Researcher: The target is a HicA family addiction module toxin from the Patescibacteria group.

Target sequence: MSKLPQIKASSLLKFFAKQGFVVSRQVGSHARLIHPDGRKITIAIHNKPIALGTFNSILKQAKMDRKTFLKLFKK

Starting minibinder: DPEVEAAGDEVISALLEFGLDEDEEADEIKEELIDATFEVAAGGKKALKAFKKAVKLFKKFRKLMKKKPKYAKKLKKLEKAFKKLVKAFRKAMQ

The two are predicted to dock like this:
């Protein structure tokens, strides 16, 4: 069983920007990010840590497994 | 329009609760519906076309998700949010 990550939306935004994603639209508390290769993700922008289900959905959208994310995010 | 934006935000939040790893068709429809909802909430000259697309995609998504009891609660939440978006959008067009 995976531990629930305490990851803020701002940290995810910075991380995915380093991966080449660019904010394409923002509506309310949600930002839509697009990568030049066609990948699209949606991140909720609020002060609270991302819930586990939401985090898993973001990784699926980014086509990134959790192991790869943790390796890159720790840098 | 703030009411449309708020309802759109709620629809996006509800859609993000669906984890559809095993159903690529439903996942693709979900992603298209998210895109259309962003366009509806952003407003402008493309909003009406995006709204009509969102209604079609929502109906298609609902049909697929009704067959999946695992998602019944999430579907009910999404239905409530989408109804708010429809009402807000129609009001904004008057």

Modeller: All structures and binding effects here are computed, not measured, and may be mistaken.

Researcher: The first mutant carries E5Y, I12L and D35F. The binder's E5 hydrogen-bonds to the target's G28 backbone, I12 rests against target V27 and H30, and D35 forms salt bridges with target R32 and K40. Does it lose or gain affinity?

Modeller: It is predicted to lose affinity, so the starting design remains the baseline. No reliable binding arrangement emerges. Losing an acid beside basic residues may hurt, but the mutations can't be separated.

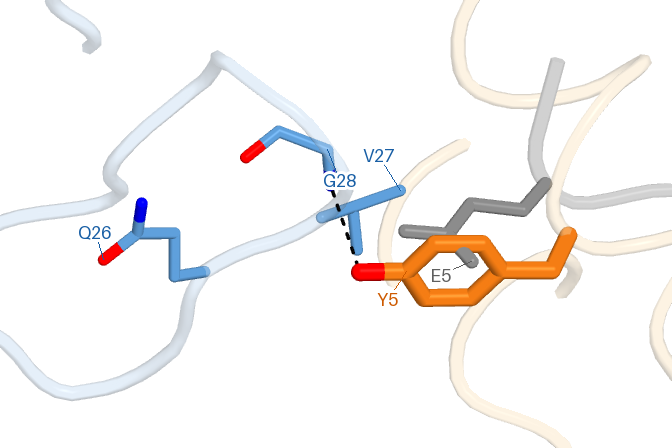
E5Y near target Q26, V27 and G28, with the old side chain gray, the new one orange and target residues blue. Throughout, dashed lines are the polar contacts of just the one model drawn; a bond that most other predictions lack is treated as absent in the text.

Researcher: Next, I12L comes with D27F, replacing a salt bridge to target K60. Does this mutant lose affinity?

Modeller: No, it gains predicted affinity and becomes the baseline. L12 keeps the same neighbours, while F27 lies against target K60 and Q61, whose side-chain carbons probably suit a ring. Binder E24 takes over from D21 in pairing with K60, and binder K30 hydrogen-bonds to target S57.

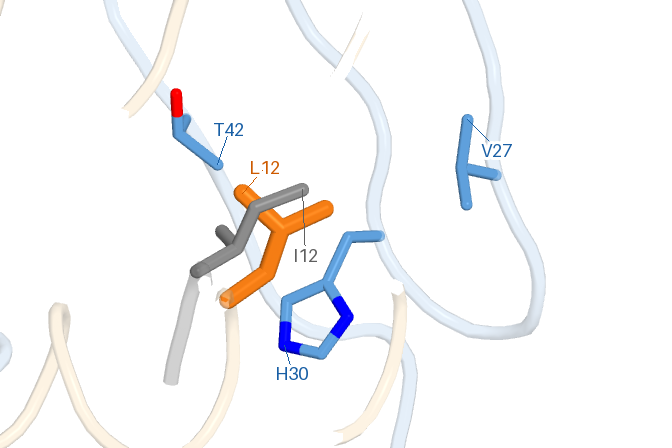
I12L beside target V27, H30 and T42.

Researcher: Suppose we add S13A, E39S and A42L. S13 hydrogen-bonds to target H30, E39 pairs with target R25, and A42 has no consistent partner. Would binding be poorer?

Modeller: No, it is modelled as better, and all three are kept. A13 only grazes H30, S39 hydrogen-bonds to R25, and L42 settles against target R25 and V27. The added hydrophobic contact may outweigh the lost polar ones.

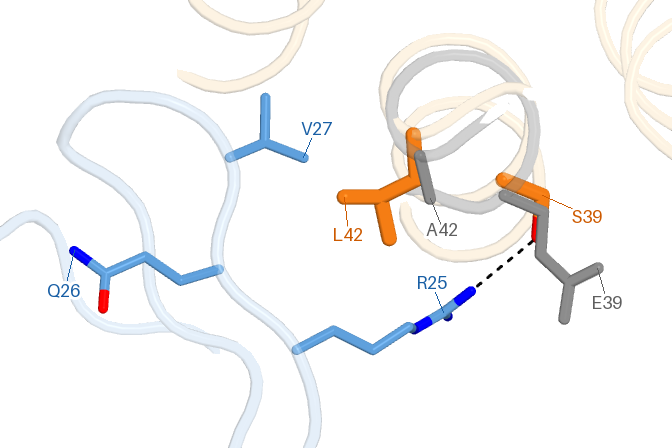
A42L and E39S near target R25, Q26 and V27.

Researcher: Now D9Y, F27L and F38Y. D9 touches target V27 and G28 and hydrogen-bonds to S29 and H30. F27 meets target K60 and Q61, and F38 nestles among target R25, Q26, V27, H30, R32 and T42. Loss or gain?

Modeller: A large predicted loss, so the baseline stands. The complex is too uncertain to read, and any of these altered contacts could be responsible.

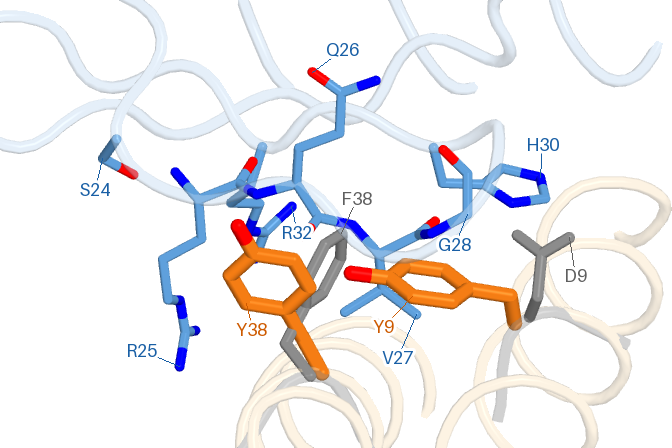
F38Y and D9Y overlaid on the baseline pose, with target R25, V27, G28, H30 and R32.

Researcher: Does affinity fall when F38Y comes with A41S instead? A41 touches target V27.

Modeller: Yes, computed affinity falls sharply, with no dependable placement, and both are dropped. Each adds a hydroxyl to a nonpolar contact, where it may shed water without finding a partner.

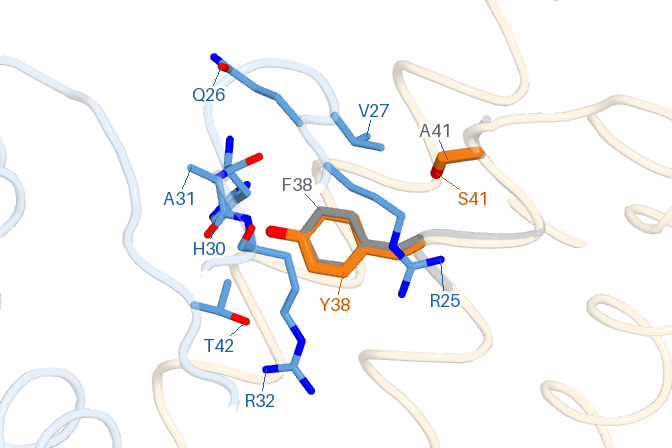
F38Y and A41S overlaid on the baseline pose, near target R25, V27, H30, R32 and T42.

Researcher: Suppose A7I, F27A, E31L and K74Q are present. A7 and K74 have no regular target contact, F27 covers target K60 and Q61, and E31 pairs with target R32 and hydrogen-bonds to Q61. A poorer binder?

Modeller: Yes, far poorer in the prediction, so none stays. The binder's position is unresolved. I suspect the missing ring and acid, which both contact Q61 in the baseline.

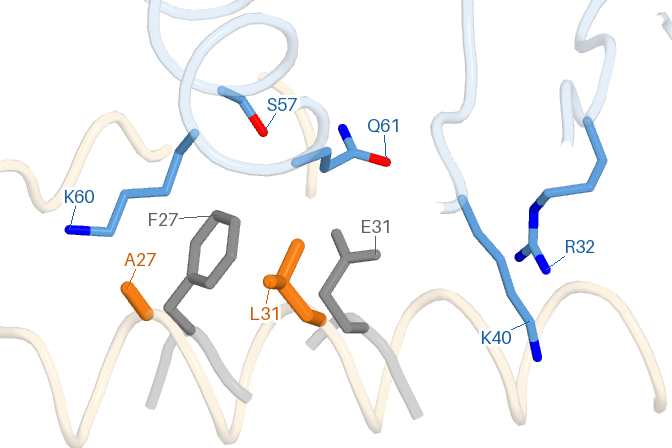
E31L and F27A near target R32, K40, S57, K60 and Q61.

Researcher: L16Y changes a contact with target T42, and F38E replaces the ring lying on the target's strands. Which way does affinity move?

Modeller: Steeply down, as modelled, and the baseline holds. No trustworthy complex forms in the prediction. Glutamate probably can't replace the ring's broad contact even with arginines nearby, though Y16 may also crowd the site.

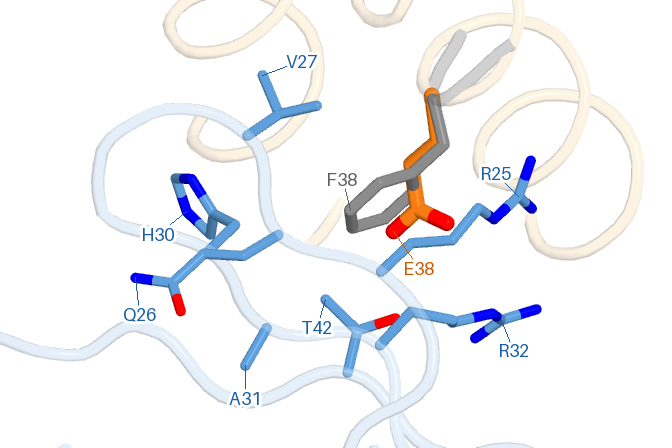
F38E overlaid on the baseline pose, among target R25, V27, H30, R32 and T42.

Researcher: Does the D35E, F38W mutant lose affinity? D35 now pairs with target R25, R32 and K40, next to F38's site.

Modeller: Yes, the expected loss is large, the docking is uncertain, and it is set aside. Charge and aromatic character survive, so size may be the trouble. Every F38 replacement so far fares badly, although always alongside other mutations.

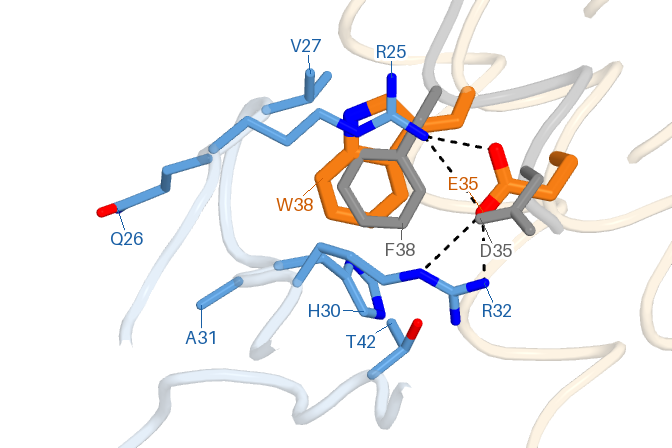
F38W and D35E near target R25, V27, H30, R32 and T42.

Researcher: Suppose we make K30H, E31D and L42D. K30 hydrogen-bonds to target S57, E31 reaches target R32 and Q61, and L42 leans on target R25 and V27. Is binding weaker?

Modeller: Yes, it is predicted to be weaker, so nothing changes. H30 on the binder loses S57, and the shorter D31 keeps R32 but misses Q61. D42 pairs with R25 while binder D35 stops doing so. That exchange of salt bridges apparently doesn't repay the lost contacts, including V27.

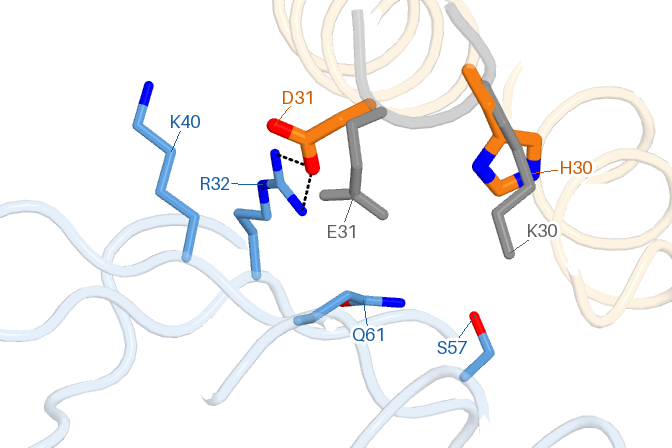
E31D and K30H near target R32, K40, S57 and Q61.

Researcher: L12I, A13S, F27D and S39E restore starting residues. L12 touches target V27 and H30, A13 grazes H30, F27 meets K60 and Q61, and S39 bonds to R25. Loss or gain?

Modeller: A modelled loss, and the baseline stays. I12 and S13 make much the same contacts, and E39 regains its salt bridge. But D27 finds no partner, and the bonds from binder E24 to K60 and E31 to Q61 disappear, suggesting that F27 helps organise this side.

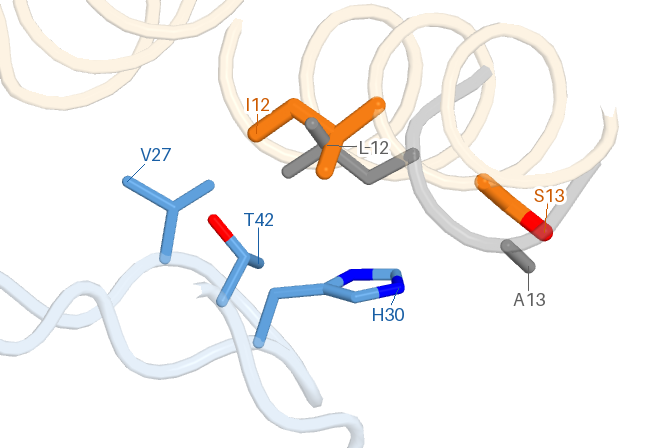
L12I and A13S near target V27, H30 and T42.

Researcher: Do D9E, F18L, E24Q and E31K cost affinity? D9 contacts the target from V27 to H30, F18 brushes target S57, E24 pairs with K60, and E31 engages R32 and Q61.

Modeller: Yes, predicted affinity drops, and they are discarded. E9 bonds to S29 but gives up V27 and the H30 hydrogen bond, and L18 loses touch. Q24 and K31 merely skim K60 and R32. Removing acids opposite these positive residues is the likeliest cost.

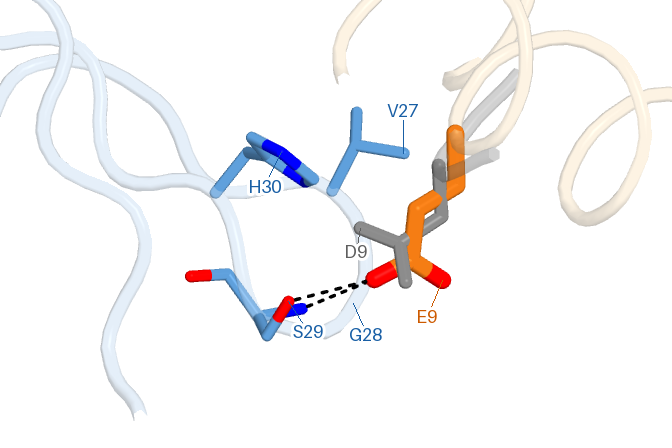
D9E beside target V27, G28, S29 and H30.

Researcher: Suppose E5Y, L12M, F27Y and L42F come together. E5 now just brushes target V27 and G28, L12 and L42 both contact V27, and F27 meets K60 and Q61. Would it bind more poorly?

Modeller: Yes, much more poorly by prediction, so we keep the baseline. No clear binding mode appears. Several reshaped side chains might crowd V27, but I can't single one out.

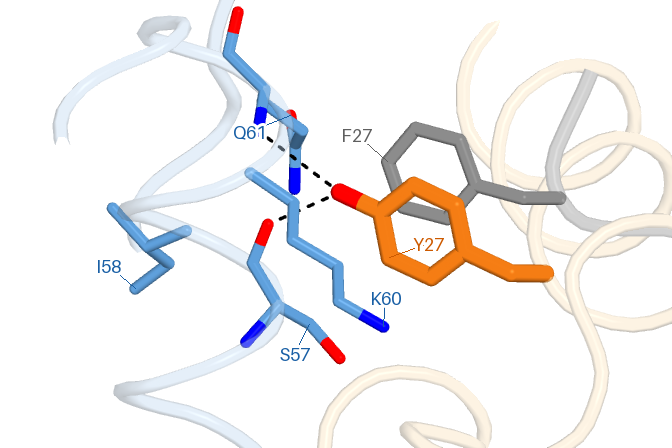
F27Y near target S57, I58, K60 and Q61.

Researcher: With A41L and L42A, the leucine moves one place. Both old residues touch target V27, and L42 also reaches R25. Is affinity lost or gained?

Modeller: Lost, according to the prediction, and the swap isn't kept. L41 still touches V27, but A42 contacts nothing steadily. Binder D9 and L12 lose V27, and D35 loses R25, so bulk at 41 may displace the neighbouring contacts.

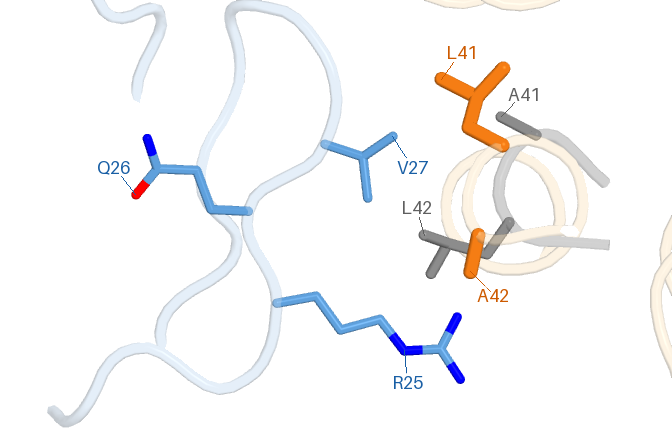
L42A and A41L near target R25, Q26 and V27.

Researcher: Does L12F with E31K lose affinity? L12 sits against target V27 and H30, and E31 binds R32 and Q61.

Modeller: Yes, heavily in the model, leaving the baseline in place. The binder has no convincing placement. Lysine could repel R32, and since the earlier E31K mutant suffers less, the bulky F12 may add to the damage.

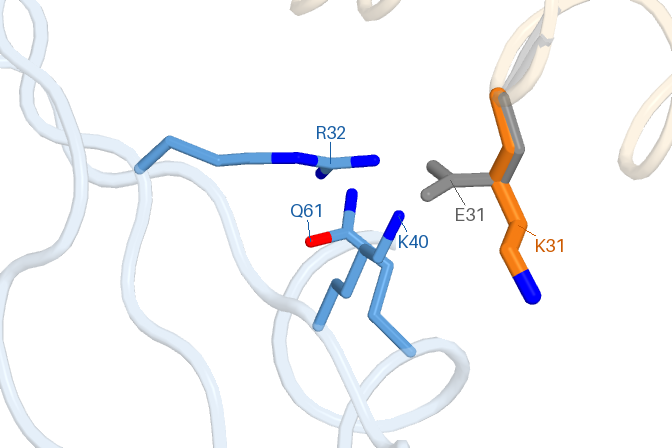
E31K overlaid on the baseline pose, near target R32, K40 and Q61.

Researcher: Suppose we combine E5Y and D21L. E5 lightly touches target V27 and G28, and D21, in a loop, grazes target K60. A poorer binder?

Modeller: No, a far better one as predicted, and the new baseline. Y5 lies against V27 and hydrogen-bonds to the G28 backbone, while L21's backbone bonds to K60. Binder L20 gains a backbone-to-backbone hydrogen bond with target G53 and rests on N56 and S57. These gains seem to outweigh D9 losing G28 and S29, and E31 its Q61 hydrogen bond. Neither mutation earns sole credit, but Y5 can evidently fit, so its earlier setbacks may reflect its companions.

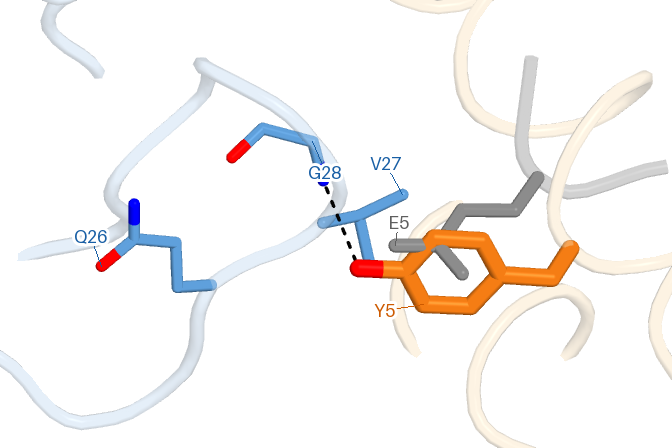
E5Y beside target Q26, V27 and G28.

Researcher: Now D1G, E22D, I29V and K74Q. Only E22 touches the target, faintly, at K60. Does affinity go down or up?

Modeller: Computed affinity goes up, and all four are kept. D22 still just grazes K60 and the others stay clear of the target, so the contacts don't explain the gain.

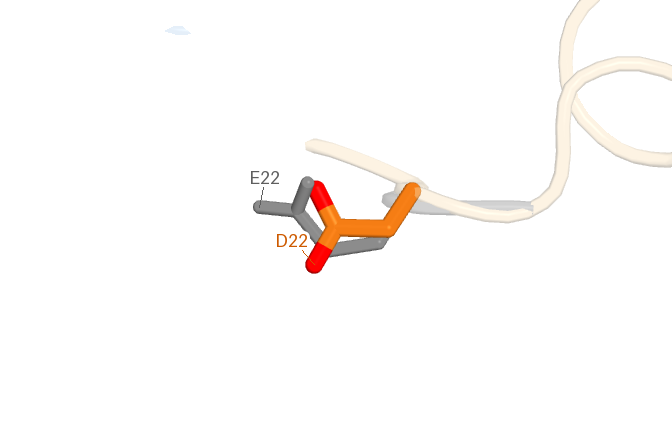
E22D, with no target residue close enough to draw.

Researcher: Which design is best overall, and what does this target want?

Modeller: This last mutant, predicted to bind far better than the start, with a confidently modelled interface.

Final sequence: GPEVYAAGDEVLAALLEFGLLDDEEAFEVKEELIDATFSVALGGKKALKAFKKAVKLFKKFRKLMKKKPKYAKQLKKLEKAFKKLVKAFRKAMQ

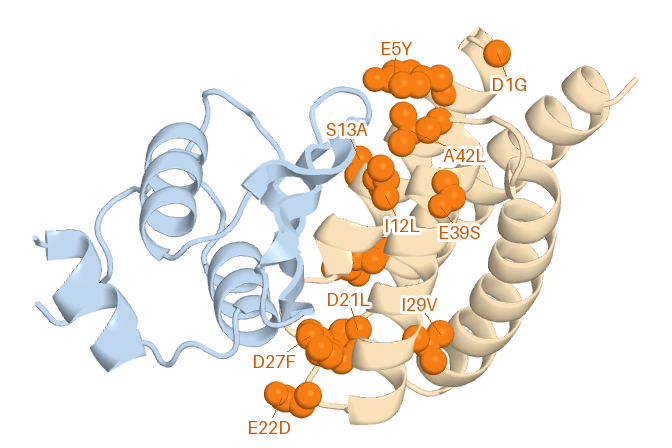
The final complex, with the target pale blue, the binder pale orange and side chains differing from the start as orange spheres.

The predictions favor phenylalanine at binder position 38 against the target's strands, with Y5, L12, a small A41 and L42 surrounding target V27, and L16 on T42. Along the target's helix, they favor F27 against K60 and Q61, with the L20 and L21 loop supplying backbone hydrogen bonds. Acids suit the basic residues: binder E24 faces K60, E31 faces R32, and D35 reaches R25, R32 and K40. Binder D9 and S39 add hydrogen bonds to H30 and R25.

Most of this evidence comes from combined mutations, but it argues against replacing F38, shrinking F27, putting a ring at 12, moving the leucine from 42 to 41, or placing a positive charge at 31.